Tuning a helical minibinder against a Methanohalophilus TPR protein

A phenylalanine on one of the target's helices, right beside a histidine, is the landmark of this site. The target is a TPR repeat-containing protein from Methanohalophilus, possibly just one domain of it, and the binder has 79 residues. All structures and binding effects here are computed, and none has been measured.

Target sequence: MEGMAAEKWFQLGFHAEYPEDKIRCYSRVLEVEKDSLIWDNEAIALVWTNKGIAHSDLTEYQEAIRCFDHALELDGNNPDIWYNRGIVYS

Starting binder: DIEKILEAIKELAEDADPKTLRKILRALYKAYNSLSRRLKRARRGGDGDDDEVEFAEFALNFIDDVIDVISEVLEKKAQ

Computed backbone of the complex, before any changes:
């Protein structure tokens, strides 16, 4: 049940037009999922990654890095996360 | 024929378990992110070929359509 709610929040964030709305939706996914344990680490890392991208789109680079670091804690061998983090420092 | 491909994907998704569908969705979201980054770079650099930009836009729309189909099937299975 909570996994379905997280899935819906993620889809809303994915389709949202503005990065601020994406961030709100992805933060909601993370809030719902902290108690449910339905989504695995790779899925949660994707949520953090997308939230970080949205922060980067707003030029909120410190927040973006924090999000990518959270994603790397969960999925540290994922080259896409390292690539996104690298773009912020360029 | 895009409509026939999407219908075939829907039928395959209806037979798959929810765990498999979530893995496929994660892969599609990652592919979308990667292609979206490439398109943004091409537009910002101004050196993207019109055919390459058009293809990337088509591919992003197709990935989005597949995500929507699989997400709808996954939602019904969770009911």
């Amino acid at each position: 049940m909570e996994g379905m709610a997280a899935e819906k929040w993620f889809q809303l964030g994915f389709h949202a037009e503005y990065p601020e709305d994406k961030i709100r939706c992805y933060s909601r996914v993370l809030e719902v999922e902290k108690d449910s344990l339905i989504w695995d680490n790779e899925a949660i890392a994707l949520v953090w990654t997308n939230k970080g991208i949205a922060h980067s789109d707003l030029t909120e680079y410190q927040e973006a890095i924090r999000c990518f670091d959270h994603a790397l804690e969960l999925d540290g061998n994922n080259p896409d996360i390292w690539y996104n983090r690298g773009i912020v420092y360029s | 024929d895009i409509e026939k491909i999407l219908e075939a994907i829907k039928e395959l998704a209806e037979d798959a378990d929810p765990k498999t569908l979530r893995k496929i969705l994660r892969a599609l979201y990652k592919a979308y992110n990667s292609l979206s980054r490439r398109l943004k770079r091409a537009r910002r650099g101004g050196d993207g070929d019109d055919d390459e930009v058009e293809f990337a836009e088509f591919a992003l729309n197709f990935i989005d359509d597949v995500i929507d189909v699989i997400s709808e099937v996954l939602e019904k299975k969770a009911q």

That phenylalanine is F14, and the binder meets it and the surrounding surface with helices 2 and 3. Each design below is made from, and compared with, the working design, meaning the best one so far.

First is I67→L in binder helix 3, where the isoleucine rests against target F14. This makes predicted binding essentially no different. Leucine keeps the contact, probably because it offers a similar amount of hydrocarbon. I67 stays.

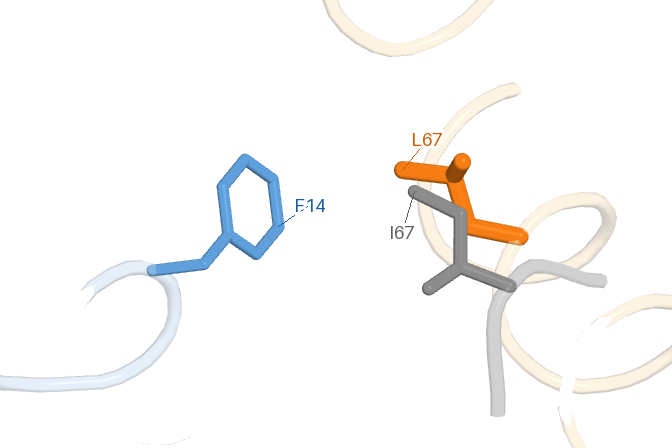
I67→L beside target F14, with the old side chain gray, the new one orange and target residues blue. Here and below, any dashes link polar atoms that lie close in one sampled model; the text follows the consensus of the predictions, so the two can differ.

Next is S34→R in helix 2, where the serine has no lasting contact with the target. According to the structural model, it increases binding. The arginine lies against target D80 and forms a salt bridge, likely supplying reach and charge that serine lacks. This becomes the working design.

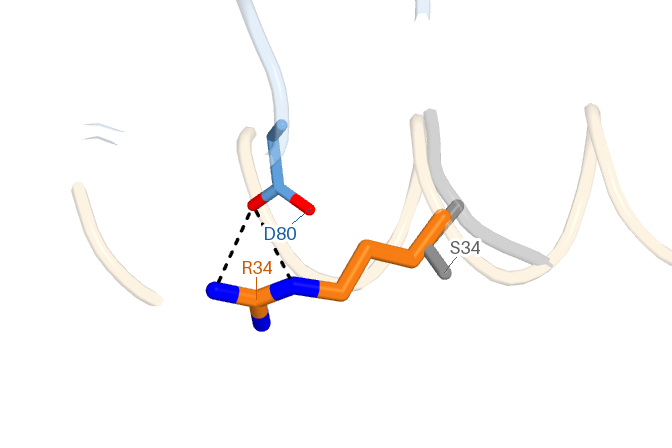
S34→R with target D80.

R26→A + S71→T alters both helices. R26 forms salt bridges with target D40 and E42 and leans on A43, while S71 hydrogen-bonds to target Q11. Predicted affinity is compromised. Alanine only grazes A43 and L46, and threonine touches Q11 without the hydrogen bond. Either change could be responsible, and neither is kept.

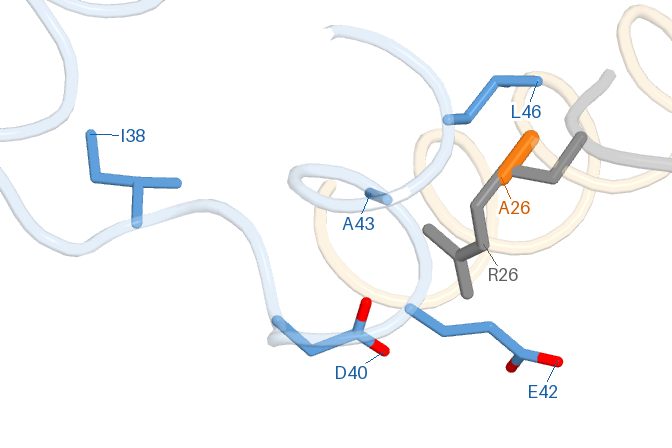
R26→A near target D40, E42, A43 and L46.

R26→H + S71→K revisits the same residues, with their links to the target's acidic pair and Q11. Were the binder to take these on, the expected result would be a large loss of binding. Histidine retains only A43. Lysine still hydrogen-bonds to Q11, but binder D64 and D68 lose their bonds to target H15. The disturbance seems to spread along helix 3, though I can't assign it to one replacement. Both are dropped.

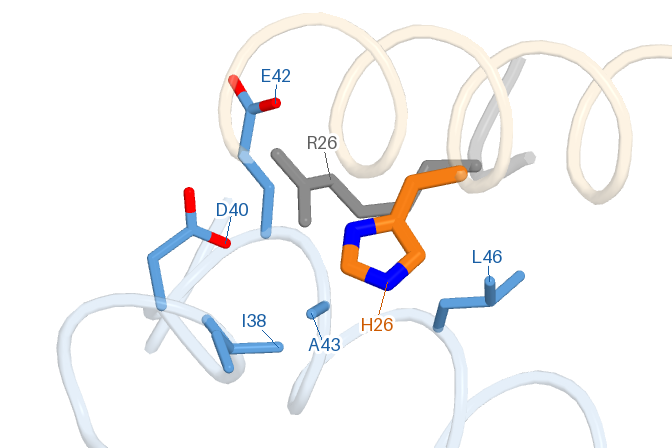
R26→H near target D40, E42 and A43.

R22→K changes a helix 2 arginine that lies against I38 in a target loop. The modelled effect on binding is detrimental. Lysine hardly reaches I38, and binder A78 loses target M4. Since the charge is unchanged, arginine's broader surface is probably what is missed. Lysine is not adopted.

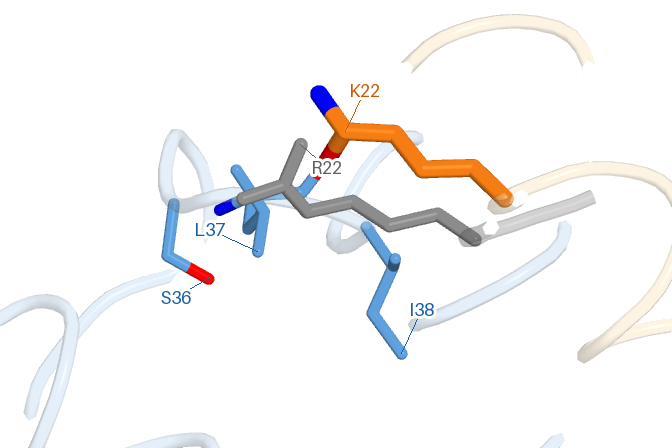
R22→K beside target S36, L37 and I38.

R22→F + R44→K replaces that same neighbor of I38, along with an arginine that has no stable target contact. The pair makes predicted binding stronger. F22 nestles against target M4, E7 and I38, while K44 stays out of the interface. A ring suiting this partly hydrophobic patch is the plausible explanation, although neither replacement is tried alone. Both enter the working design.

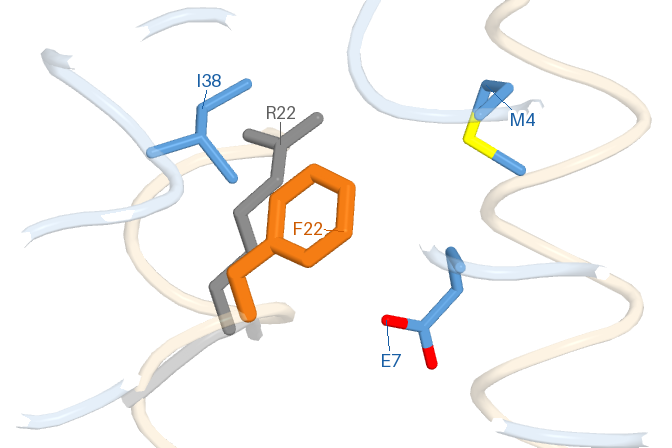
R22→F among target M4, E7 and I38.

For R26→M, the starting point is an arginine that now pairs with target E7 and touches W39 and A43. The model shows binding about unaffected. Methionine keeps W39 and A43, and binder F22 gains contact with both. Nonpolar packing may make up for the missing salt bridge. R26 remains.

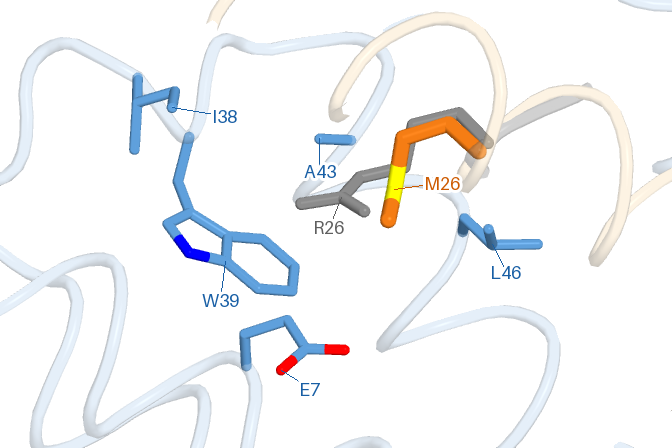
R26→M near target E7, W39 and A43.

Y29→S + Y32→W changes two helix 2 aromatics. Y29 sits against target F10, F14 and L46 and hydrogen-bonds to Q11, and Y32 also contacts F14. Computed affinity is severely compromised. Both new residues touch F14, and serine bonds to target N50, but position 29 gives up F10, L46 and Q11. I suspect the space left by Y29, though the tryptophan could also contribute. Both tyrosines stay.

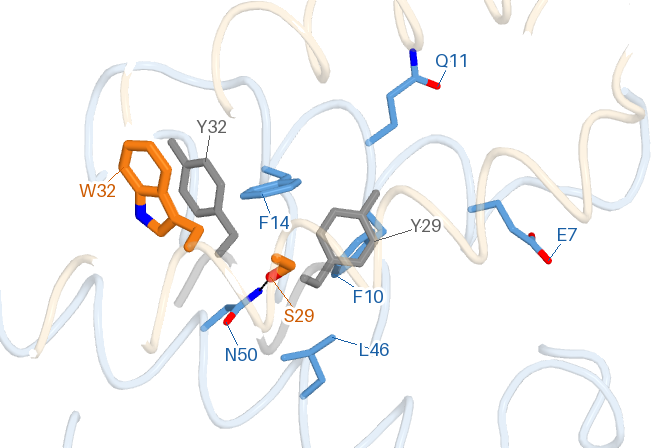
Y29→S + Y32→W with target F10, Q11, F14, L46 and N50.

R34→M replaces the arginine paired with target D80. With this change, the binder would be expected to lose binding strength. Methionine merely brushes D80. As the serine also does less well than arginine, a positive charge within reach of the aspartate seems to be what counts. R34 is retained.

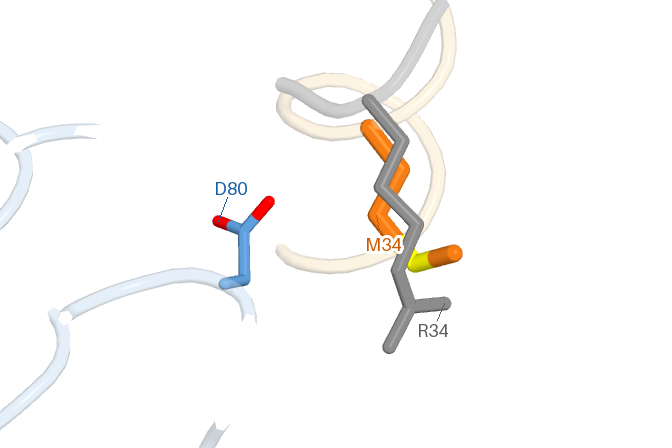
R34→M with target D80.

I67→Q returns to the isoleucine against target F14. The predicted effect on binding is unfavorable. Glutamine makes only glancing contact with the ring, and the hydrogen bonds from binder Y29 to Q11 and binder D68 to H15 disappear. Given leucine's result, this position appears to prefer a nonpolar side chain. I67 is kept.

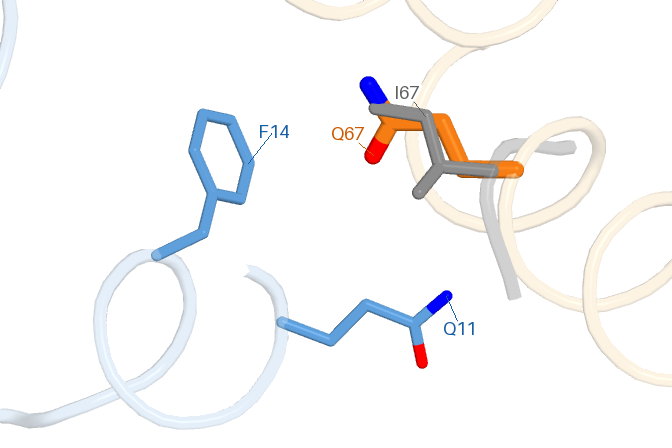
I67→Q near target Q11 and F14.

Y32→K now changes this partner of target F14 on its own. It makes predicted binding much weaker. Lysine still touches F14, but binder D64 and D68 let go of H15, and binder R37 loses its hydrogen bond to target N84. A flexible, charged chain is probably a poor substitute for a ring that helps seat the binder. Y32 stays.

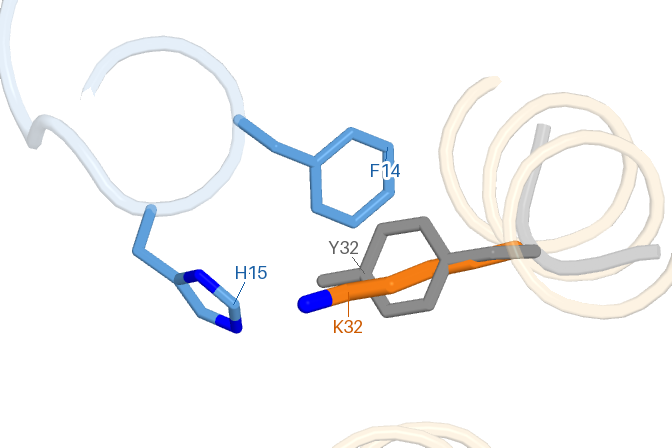
Y32→K near target F14 and H15.

K19→S + D64→L involves a helix 2 lysine that skims target L37 and a helix 3 aspartate that hydrogen-bonds to H15. In the structural model, binding is roughly unchanged. Serine makes no persistent contact, and leucine settles against F14. The new packing may offset the lost bond, but the pair is not carried forward.

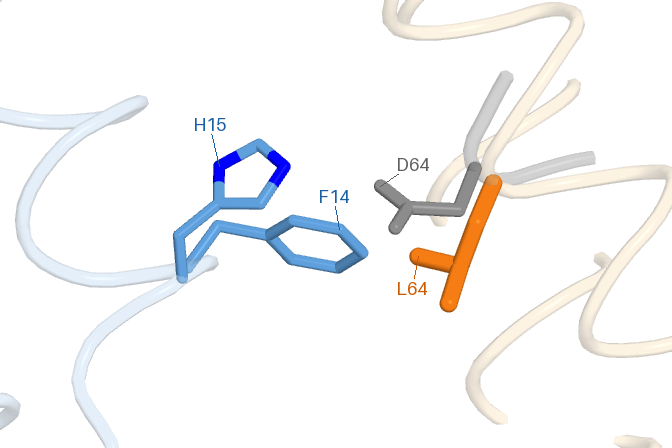
D64→L near target F14 and H15.

S71→F changes the helix 3 serine that touches and hydrogen-bonds to target Q11. Predicted affinity is improved. The ring spreads across target M4, E7, K8 and Q11, and binder D68 picks up a hydrogen bond to Q11. Even charged residues have hydrocarbon stems, and phenylalanine likely covers these in a way the earlier threonine and lysine do not. F71 joins the working design.

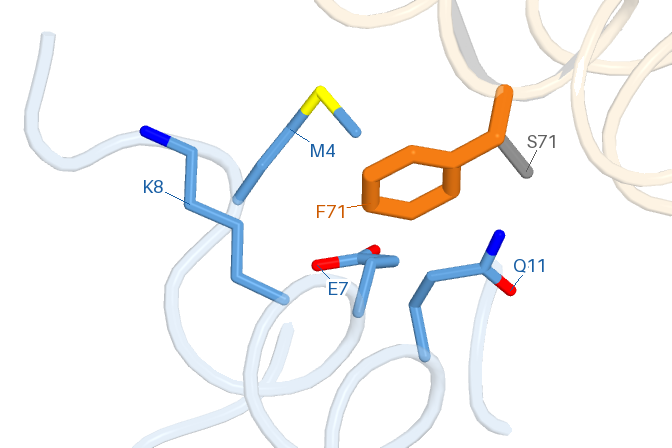
S71→F among target M4, E7, K8 and Q11.

N33→D + D68→E alters two hydrogen-bonding residues: N33 in helix 2 bonds to target N50, and D68 to Q11 and H15. Were the binder to adopt both, the model would expect a loss of binding. D33 keeps N50, whereas E68 scarcely meets either partner. The extra methylene may spoil the geometry, but the new charge at 33 could also cost something. Neither is kept.

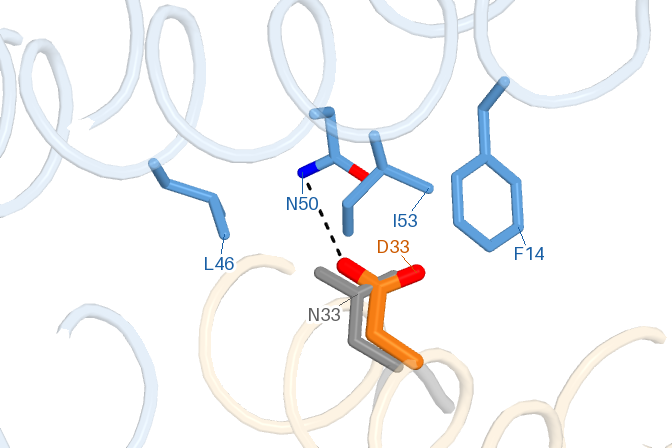
N33→D near target L46, N50 and I53.

R26→M + I67→V replaces an arginine that now bonds to the backbone of target I38 and touches A43, plus the isoleucine against F14. The computed effect on binding is about neutral. Methionine again meets W39 and A43, and valine keeps F14, consistent with the earlier tolerance of nonpolar replacements at both positions. The working design is unchanged.

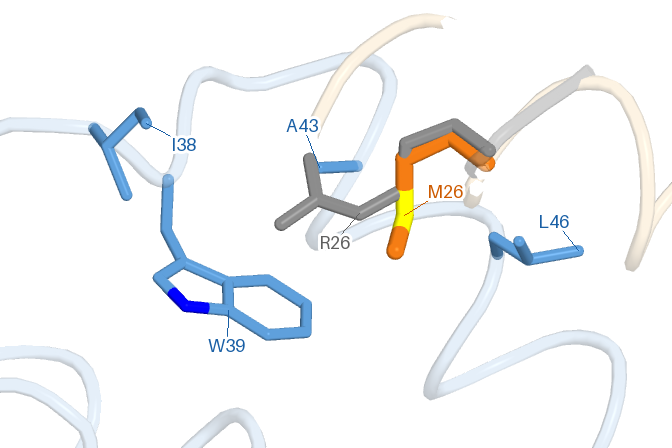
R26→M near target I38, W39 and A43.

A8→E sits in binder helix 1, where the alanine has no regular target contact. It makes no appreciable difference to predicted binding. Glutamate finds no partner either, presumably because it is too far from the interface. A8 stays.

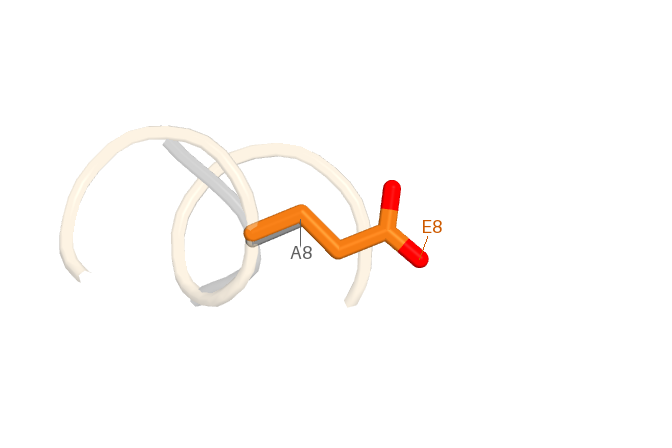
A8→E, with no target residue close enough to draw.

The best design overall carries R22→F + S34→R + R44→K + S71→F. It is predicted to bind far better than the starting binder, and its modelled interface is confident.

Final binder: DIEKILEAIKELAEDADPKTLFKILRALYKAYNRLSRRLKRARKGGDGDDDEVEFAEFALNFIDDVIDVIFEVLEKKAQ

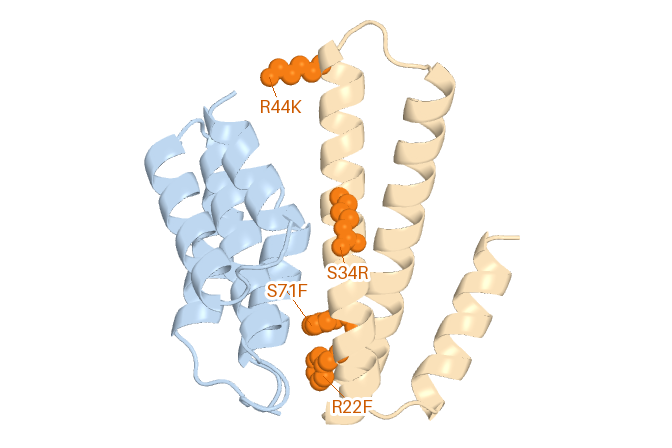
The final complex, with the target pale blue, the binder pale orange and side chains that differ from the start as orange spheres.

For this target, the predictions favor a nonpolar cluster around F14: tyrosines at binder 29 and 32, and isoleucine, leucine or valine at 67. They also favor phenylalanines at 22 and 71, covering the target's M4 and E7 region, and arginine at 34 for target D80. Position 26 accepts arginine or methionine. Around these, the final model has N33 bonded to target N50, D68 to Q11 and H15, and untested salt bridges from binder K30, R37 and K40 to target E42, D80 and D57.

The predictions argue against lysine at 22 or 32, glutamine at 67, and losing the charge at 34. Be wary too of shrinking Y29, lengthening D68 or putting alanine or histidine at 26, although those changes appear only in pairs and their individual costs are unknown.